The starting design is a 67-residue minibinder, modelled with its second and third helices and a nearby loop lying against strands and loops of its target, the Zn-dependent peptidase ImmA (M78 family) from Micrococcales. All structures and binding outcomes here are computer predictions, not measurements.

Target sequence: MHSKENPQPTRTLSLASTSLTLPRGRAYDPFEHADALGIPVYVRRLRTANGRYFREYGEILLSDRLRARDLRLTLSHELGHAELLHPDDRPKHEKQADQFAAQNLICPDELADLYGWCRDERRIVAELGVTTTLFRSFILSRAA

Starting design: SKDLEEARELMRRLEAGEIDEEEALIGLPEVSKKYNVDPKKLRKMFLAMEENGPEMTEEELEAAGNQ

Structure prediction before any mutation:
């Protein structure tokens, strides 16, 4: 589910610019993010885990049982481990990975538009295509 | 060579369903440490075995590991 070729010069990764800037929210694609970072992603049979970052190889495994939404969410989380150079799975590292994922997966402007017609958290979470955990991570990072 | 045979055994267990890919990737660095071989090279050999099976010749594995 990776290696989308996008010939359009807009809304794509800007690797030649002054900064690596990726779109947030609905337009965010963690497979393109992994490609930009040079991190190989393999979709494989895993018995229990949804995904795992292997620091020894700089690689990510994702479970082949995941459907598109959960592949997207799981990869975003594992990229957090890769970007933040987490050496282990301590709870603070899991929280930081969730915050990394939430900051990419949720755009403040898109959330503000949803608040214009909805105050039900479960509906907002569904519309954003995330989990309650990721949504709450985003809210907490803004309130701090 | 013993490092290659242990890597083949991990691949055979993976194909047999005795371990999954996560378990194989936990085990592979241990083989690298045990025989003092480049872990990235051994990883490339392992990836080649996923495509071609564990019975690749040592010459084929060496070529894959040097890509």
């Amino acid at each position: 589910m990776h290696s989308k070729e996008n010939p359009q010069p807009t809304r794509t990764l800007s690797l030649a610019s002054t900064s690596l800037t990726l779109p947030r929210g609905r337009a965010y694609d963690p497979f393109e993010h992994a490609d930009a970072l040079g991190i190989p992603v393999y979709v494989r049979r895993l018995r229990t885990a949804n995904g795992r970052y292997f620091r020894e190889y700089g690689e990510i495994l994702l479970s082949d049982r995941l459907r598109a939404r959960d592949l997207r969410l799981t990869l975003s989380h594992e990229l957090g481990h890769a970007e933040l150079l987490h050496p282990d799975d301590r709870p603070k590292h899991e929280k930081q990975a969730d915050q990394f994922a939430a900051q990419n997966l949720i755009c403040p402007d898109e959330l503000a538009d949803l608040y214009g017609w909805c105050r039900d958290e479960r509906r907002i979470v569904a519309e954003l295509g995330v989990t309650t955990t990721l949504f709450r991570s985003f809210i907490l990072s803004r309130a701090a | 060579s013993k490092d290659l045979e242990e890597a083949r055994e991990l691949m055979r267990r993976l194909e047999a369903g005795e371990i999954d890919e996560e378990e194989a990737l936990i085990g592979l660095p241990e083989v690298s440490k045990k025989y003092n071989v480049d872990p990235k090279k051994l990883r490339k050999m392992f990836l080649a075995m996923e495509e071609n099976g564990p019975e690749m010749t040592e010459e084929e594995l060496e070529a894959a590991g040097n890509q």

The binder's loop runs beside target Arg45, Leu46 and Arg47. Helix 2 pairs glutamates with target Arg44, Arg47 and Arg52 and covers target Phe54, Tyr57 and Leu61, while helix 3 reaches target Tyr42, Arg44, Tyr57 and Glu59. Below, residues belong to the binder unless marked as the target's.

In the loop, Asp20 lies along target Arg45, Leu46 and Arg47, hydrogen-bonding to the backbone of the last. True or false: would Asp20→Glu cost some binding?

True: predicted binding falls sharply, and no reliable pose emerges. Since the charge is conserved, the extra methylene may misplace the carboxylate for that hydrogen bond.

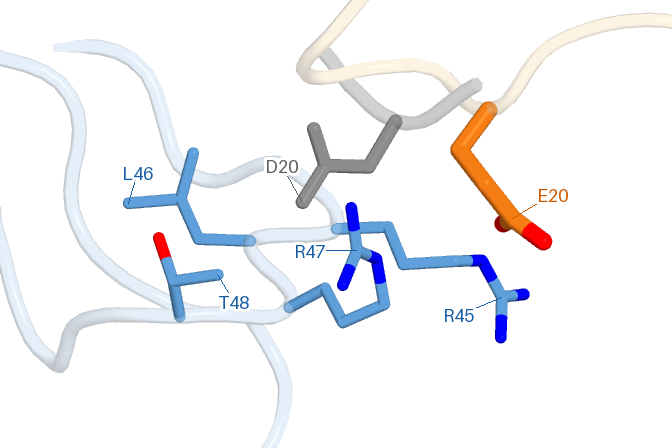
Asp20→Glu beside target Arg45, Leu46 and Arg47, with the old side chain gray, the new one orange and target residues blue. The close-ups each come from a single predicted structure, whose polar contacts are dashed; the discussion ignores those that don't recur across predictions.

Ile26, in helix 2, rests against target Arg52. What happens to binding with Ile26→Glu?

It is predicted to get much weaker, leaving the binder's placement uncertain. An acid beside an arginine looks attractive, but a nonpolar surface may matter more here.

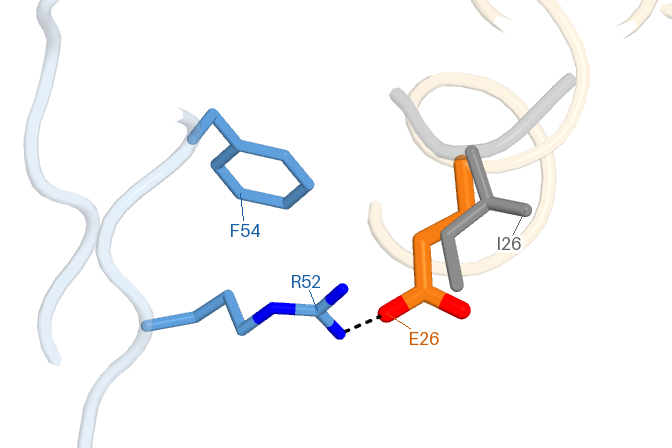
Ile26→Glu with target Arg52 and Phe54.

Further along helix 2, Leu28 grazes target Tyr57 and Pro29 sits against it. Should we expect Leu28→Tyr/Pro29→Glu to leave binding intact, or alter it?

Expect it to alter binding, much for the worse. No dependable arrangement is found. Repulsion between Glu29 and nearby target Glu56 is plausible, but the trial does not separate the changes.

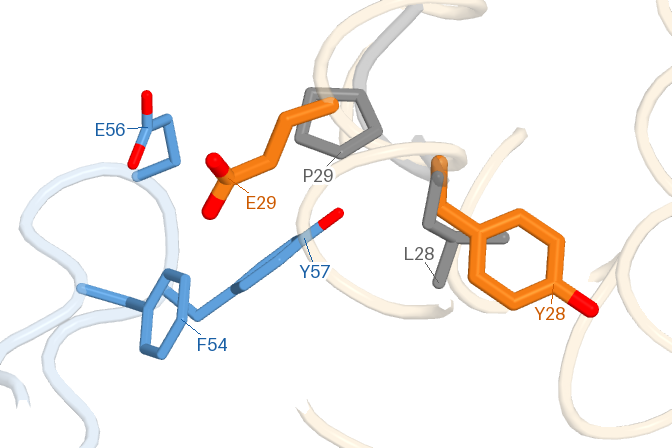
Leu28→Tyr/Pro29→Glu, overlaid on the earlier pose, with target Phe54, Glu56 and Tyr57.

Arg43, in helix 3, leans on target Tyr57 and forms a salt bridge with target Glu59. Does Arg43→Glu outperform the best design so far?

No, its computed binding is far poorer, with no convincing pose. Reversing the charge probably turns an attraction into a repulsion.

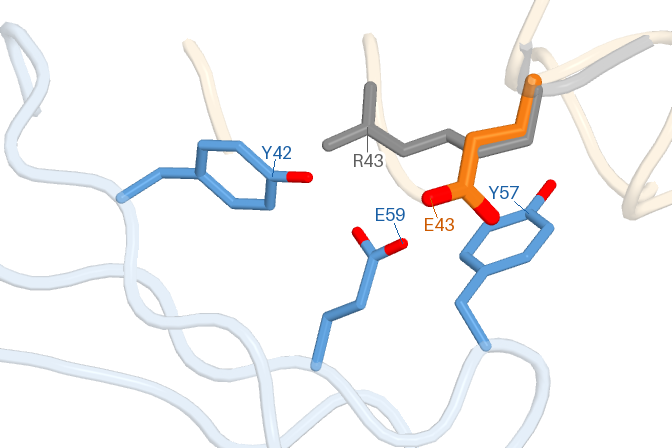
Arg43→Glu, overlaid on the earlier pose, with target Tyr42, Tyr57 and Glu59.

Ile26 meets target Arg52, and Leu47 in helix 3 meets target Tyr42. True or false: would Ile26→Glu/Leu47→Lys outperform the best design so far?

False: it is predicted to underperform badly and cannot be placed reliably. Glu26 is already damaging alone, so this says little about Lys47.

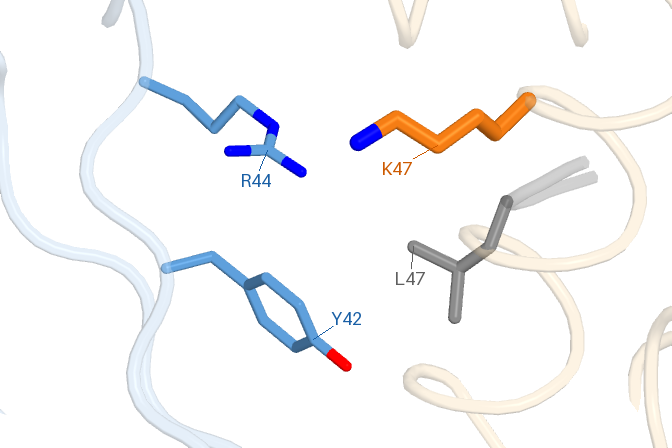
Leu47→Lys, overlaid on the earlier pose, with target Tyr42 and Arg44.

Pro39, in helix 3, only brushes target Tyr57. Imagine a version differing only by Pro39→Ser: how would its affinity compare?

Its predicted affinity is higher, and it becomes the best design so far. Ser39 hydrogen-bonds to target Glu56, and Arg43 now also nestles against target Glu59. The gain may come from the small hydroxyl donor, from relief of proline's backbone constraint, or both.

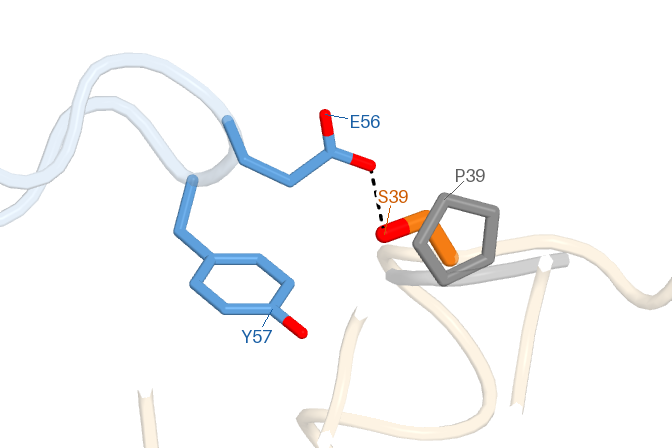
Pro39→Ser with target Glu56 and Tyr57.

Ser39 is carried forward, hydrogen-bonded to target Glu56. True or false: would Ser39→Arg cost some binding?

True, the predicted loss is large and the pose becomes uncertain. Arginine could in principle pair with the acid, but it may be too bulky for a spot that accepts serine and proline.

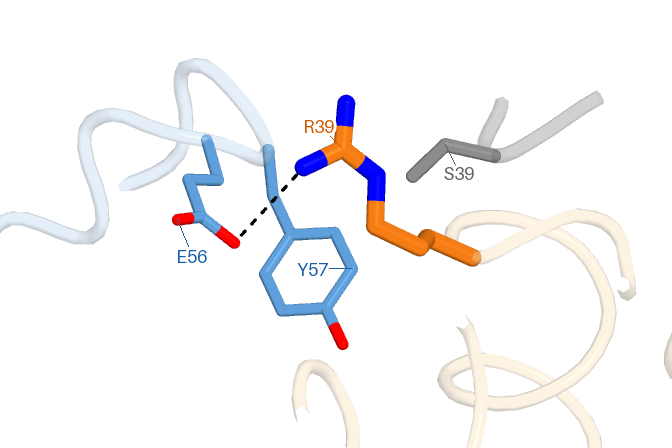
Ser39→Arg with target Glu56 and Tyr57.

Asp20 touches target Leu46 and bonds to the backbone of target Arg47, while Leu25 in helix 2 covers target Phe54 and Leu61. What happens with Asp20→Glu/Leu25→Ile?

Modelled binding gets far weaker, without a trustworthy pose. Glu20, harmful alone earlier, could account for that, so the effect of isoleucine's different branching stays unknown.

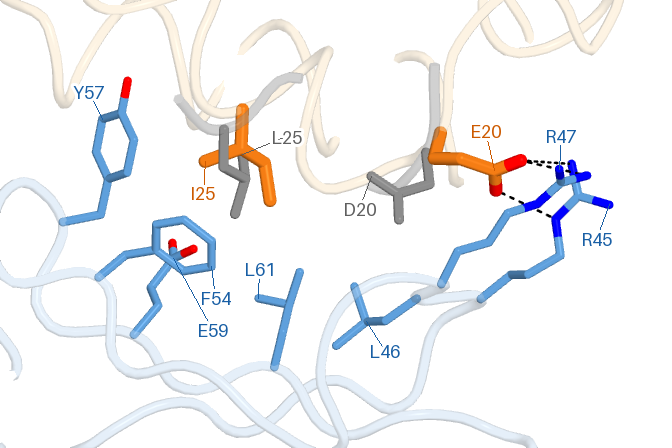
Asp20→Glu/Leu25→Ile with target Leu46, Arg47, Phe54 and Leu61.

Leu28 now rests on target Tyr57, and Glu50 in helix 3 forms a salt bridge with target Arg44. Should we expect Leu28→Tyr/Glu50→His to leave binding intact?

No, the prediction is far worse. Tyr28 still meets target Tyr57, His50 touches and hydrogen-bonds to target Arg44 in place of the salt bridge, and Pro29 loses contact with target Glu56. These modest shifts do not clearly explain so large a drop.

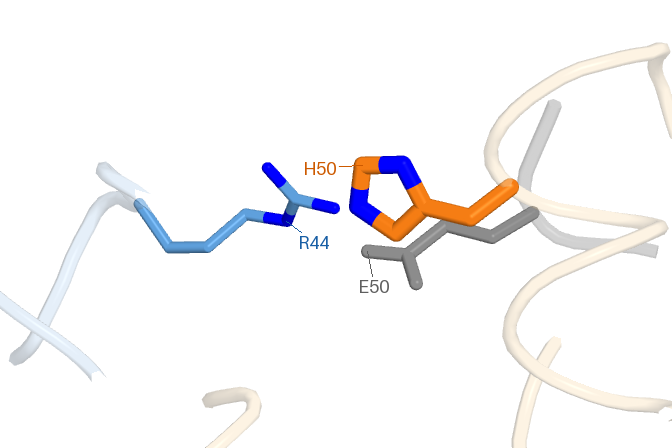
Glu50→His with target Arg44.

In the loop, Glu18 uses its backbone to hydrogen-bond to target Arg47, while Glu50 pairs with target Arg44. Does Glu18→Asp/Glu50→Lys outperform the best design so far?

No, it is predicted to underperform. Asp18 keeps the backbone bond, but Lys50 brings a positive charge up against target Arg44. Repulsion is a likely contributor, though neither change is tested alone.

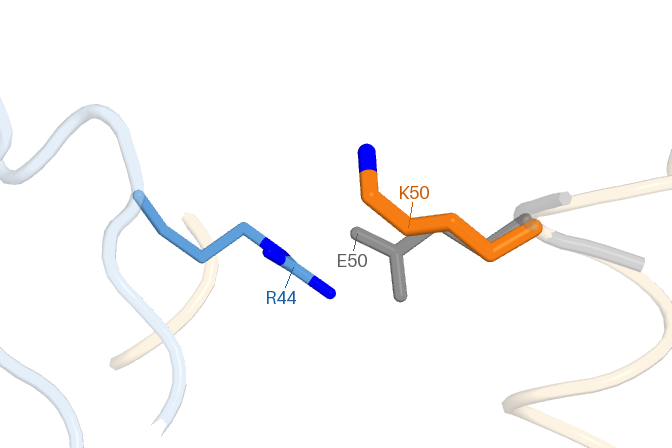
Glu50→Lys with target Arg44.

Pro29 lies against target Glu56 and Tyr57, and Glu50 still pairs with target Arg44. True or false: would Pro29→Leu/Glu50→Gln outperform the best design so far?

True, predicted binding is far better, and both changes are carried forward. Leu29 contacts target Phe54, Glu56 and Tyr57, and its backbone hydrogen-bonds to that tyrosine. Leu25 gains contact with target Tyr57, and Ile26 with target Phe54. Meanwhile, Gln50 only skims target Arg44, Glu22 leaves target Phe54, and Ser39 loses its bond to target Glu56. Fuller nonpolar coverage of the aromatic rings probably outweighs those losses.

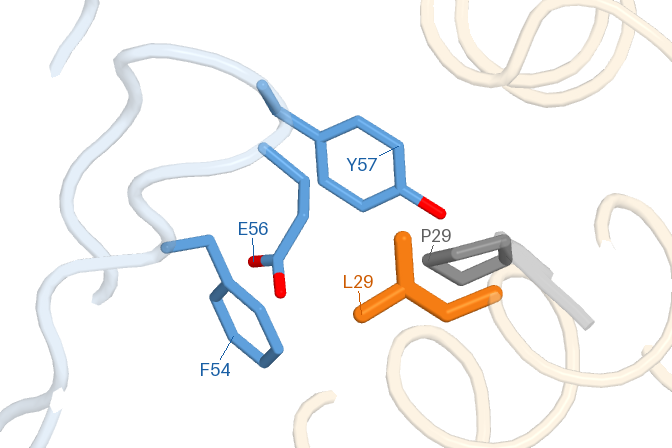
Pro29→Leu with target Phe54, Glu56 and Tyr57.

Gln50 hardly reaches target Arg44. Imagine a version differing only by Gln50→Glu: how would its affinity compare?

Predicted affinity is comparable, so Gln50 stays. The salt bridge to target Arg44 returns without evident benefit, perhaps because water competes for these charges. This points to Leu29 as the source of the preceding gain.

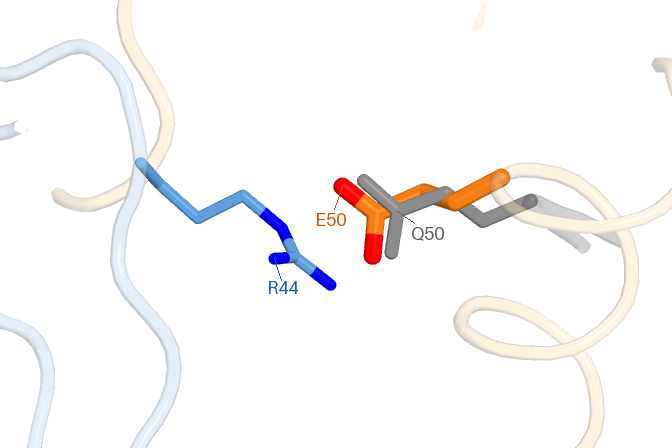
Gln50→Glu with target Arg44.

In the loop, the backbone of Ile19 hydrogen-bonds to target Arg45. True or false: would Ile19→Asp cost some binding?

False: computed binding is about the same, and the change is not kept. Asp19 makes the same bond, which presumably depends little on the side chain.

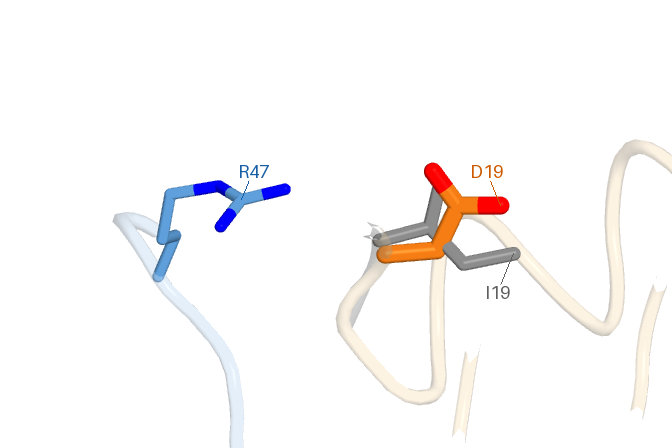
Ile19→Asp with target Arg47.

Leu25 and Leu29 both cover target Phe54 and Tyr57, the former also reaching target Leu61 and the latter target Glu56. What happens with Leu25→Phe/Leu29→Glu?

Predicted binding gets much weaker. Phe25 keeps its neighbours but loses a backbone hydrogen bond to target Tyr57, and Glu29 holds on to that tyrosine alone. Glu21 also parts from target Leu61, and Ile26 from target Phe54. Added charge, added bulk or both probably disrupt the nonpolar cluster.

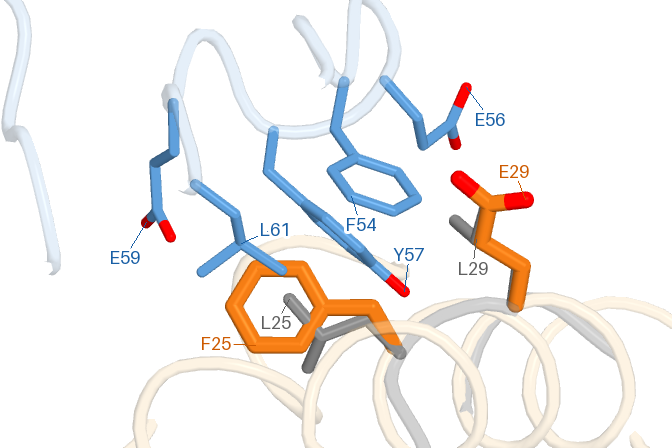
Leu25→Phe/Leu29→Glu with target Phe54, Glu56, Tyr57 and Leu61.

Glu21, in helix 2, touches target Leu61, forms a salt bridge with target Arg44 and bonds backbone to backbone with target Arg45. Should we expect Glu21→Tyr to leave binding intact?

Yes, it is predicted to stay roughly intact, and Glu21 remains. Tyr21 gives up the salt bridge but preserves the packing and backbone bond, suggesting that these matter more here than charge.

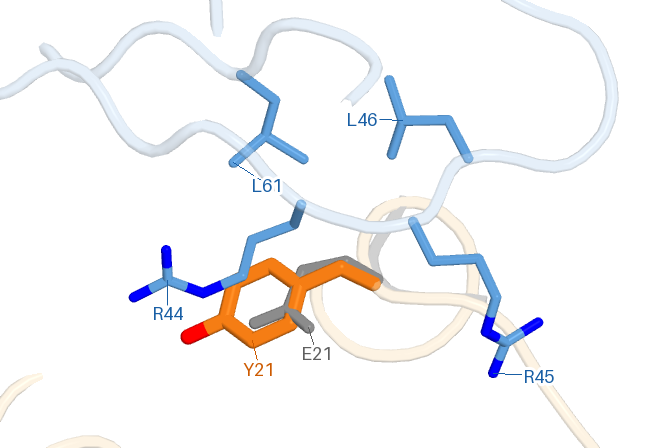
Glu21→Tyr with target Arg44, Arg45 and Leu61.

Glu22, in helix 2, forms a salt bridge with target Arg52, while Gln50 grazes target Arg44. Does Glu22→Asp/Gln50→Val outperform the best design so far?

No, its modelled binding is far poorer. Asp22 keeps the salt bridge, Val50 makes no consistent contact, and Glu21 loses its backbone bond to target Arg45. The shorter acid may shift the binder, or valine may unsettle the helix, but the trial cannot distinguish these.

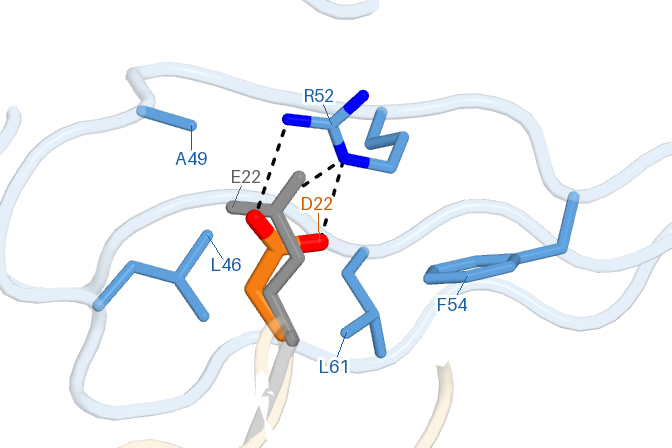
Glu22→Asp with target Leu46, Arg52 and Phe54.

The best design overall carries Pro29→Leu/Pro39→Ser/Glu50→Gln. It is predicted to bind far better than the start, through a confidently modelled interface.

Final design: SKDLEEARELMRRLEAGEIDEEEALIGLLEVSKKYNVDSKKLRKMFLAMQENGPEMTEEELEAAGNQ

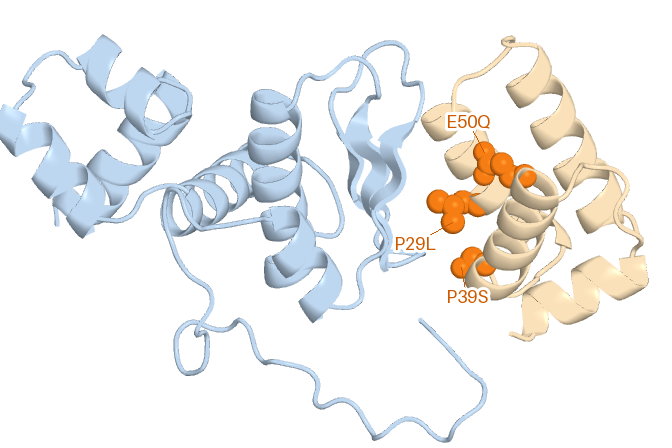
The final complex, with the target pale blue, the binder pale orange and side chains that differ from the start as orange spheres.

Against this target, the predictions favor nonpolar side chains at binder positions 25, 26 and 29, covering target Phe54, Tyr57 and Leu61, with leucine at 29 giving the clearest gain. Around that patch, they favor a short acid at 20 for the backbone of target Arg47, arginine at 43 opposite target Glu59, and a small serine at 39. Glu22 and Glu23 pair with target Arg52 and Arg47, and Leu47 covers target Tyr42, though their individual worth is untested. There is latitude for aspartate at 19, tyrosine at 21, and glutamate or glutamine at 50.

The predictions disfavor glutamate at 20, 26 or 43 and arginine at 39. On the less certain evidence of paired changes, they also caution against tyrosine at 28, glutamate at 29 and lysine at 50. Overall, they favor snug coverage of the target's aromatic rings and preserved backbone hydrogen bonds over simply adding opposite charges.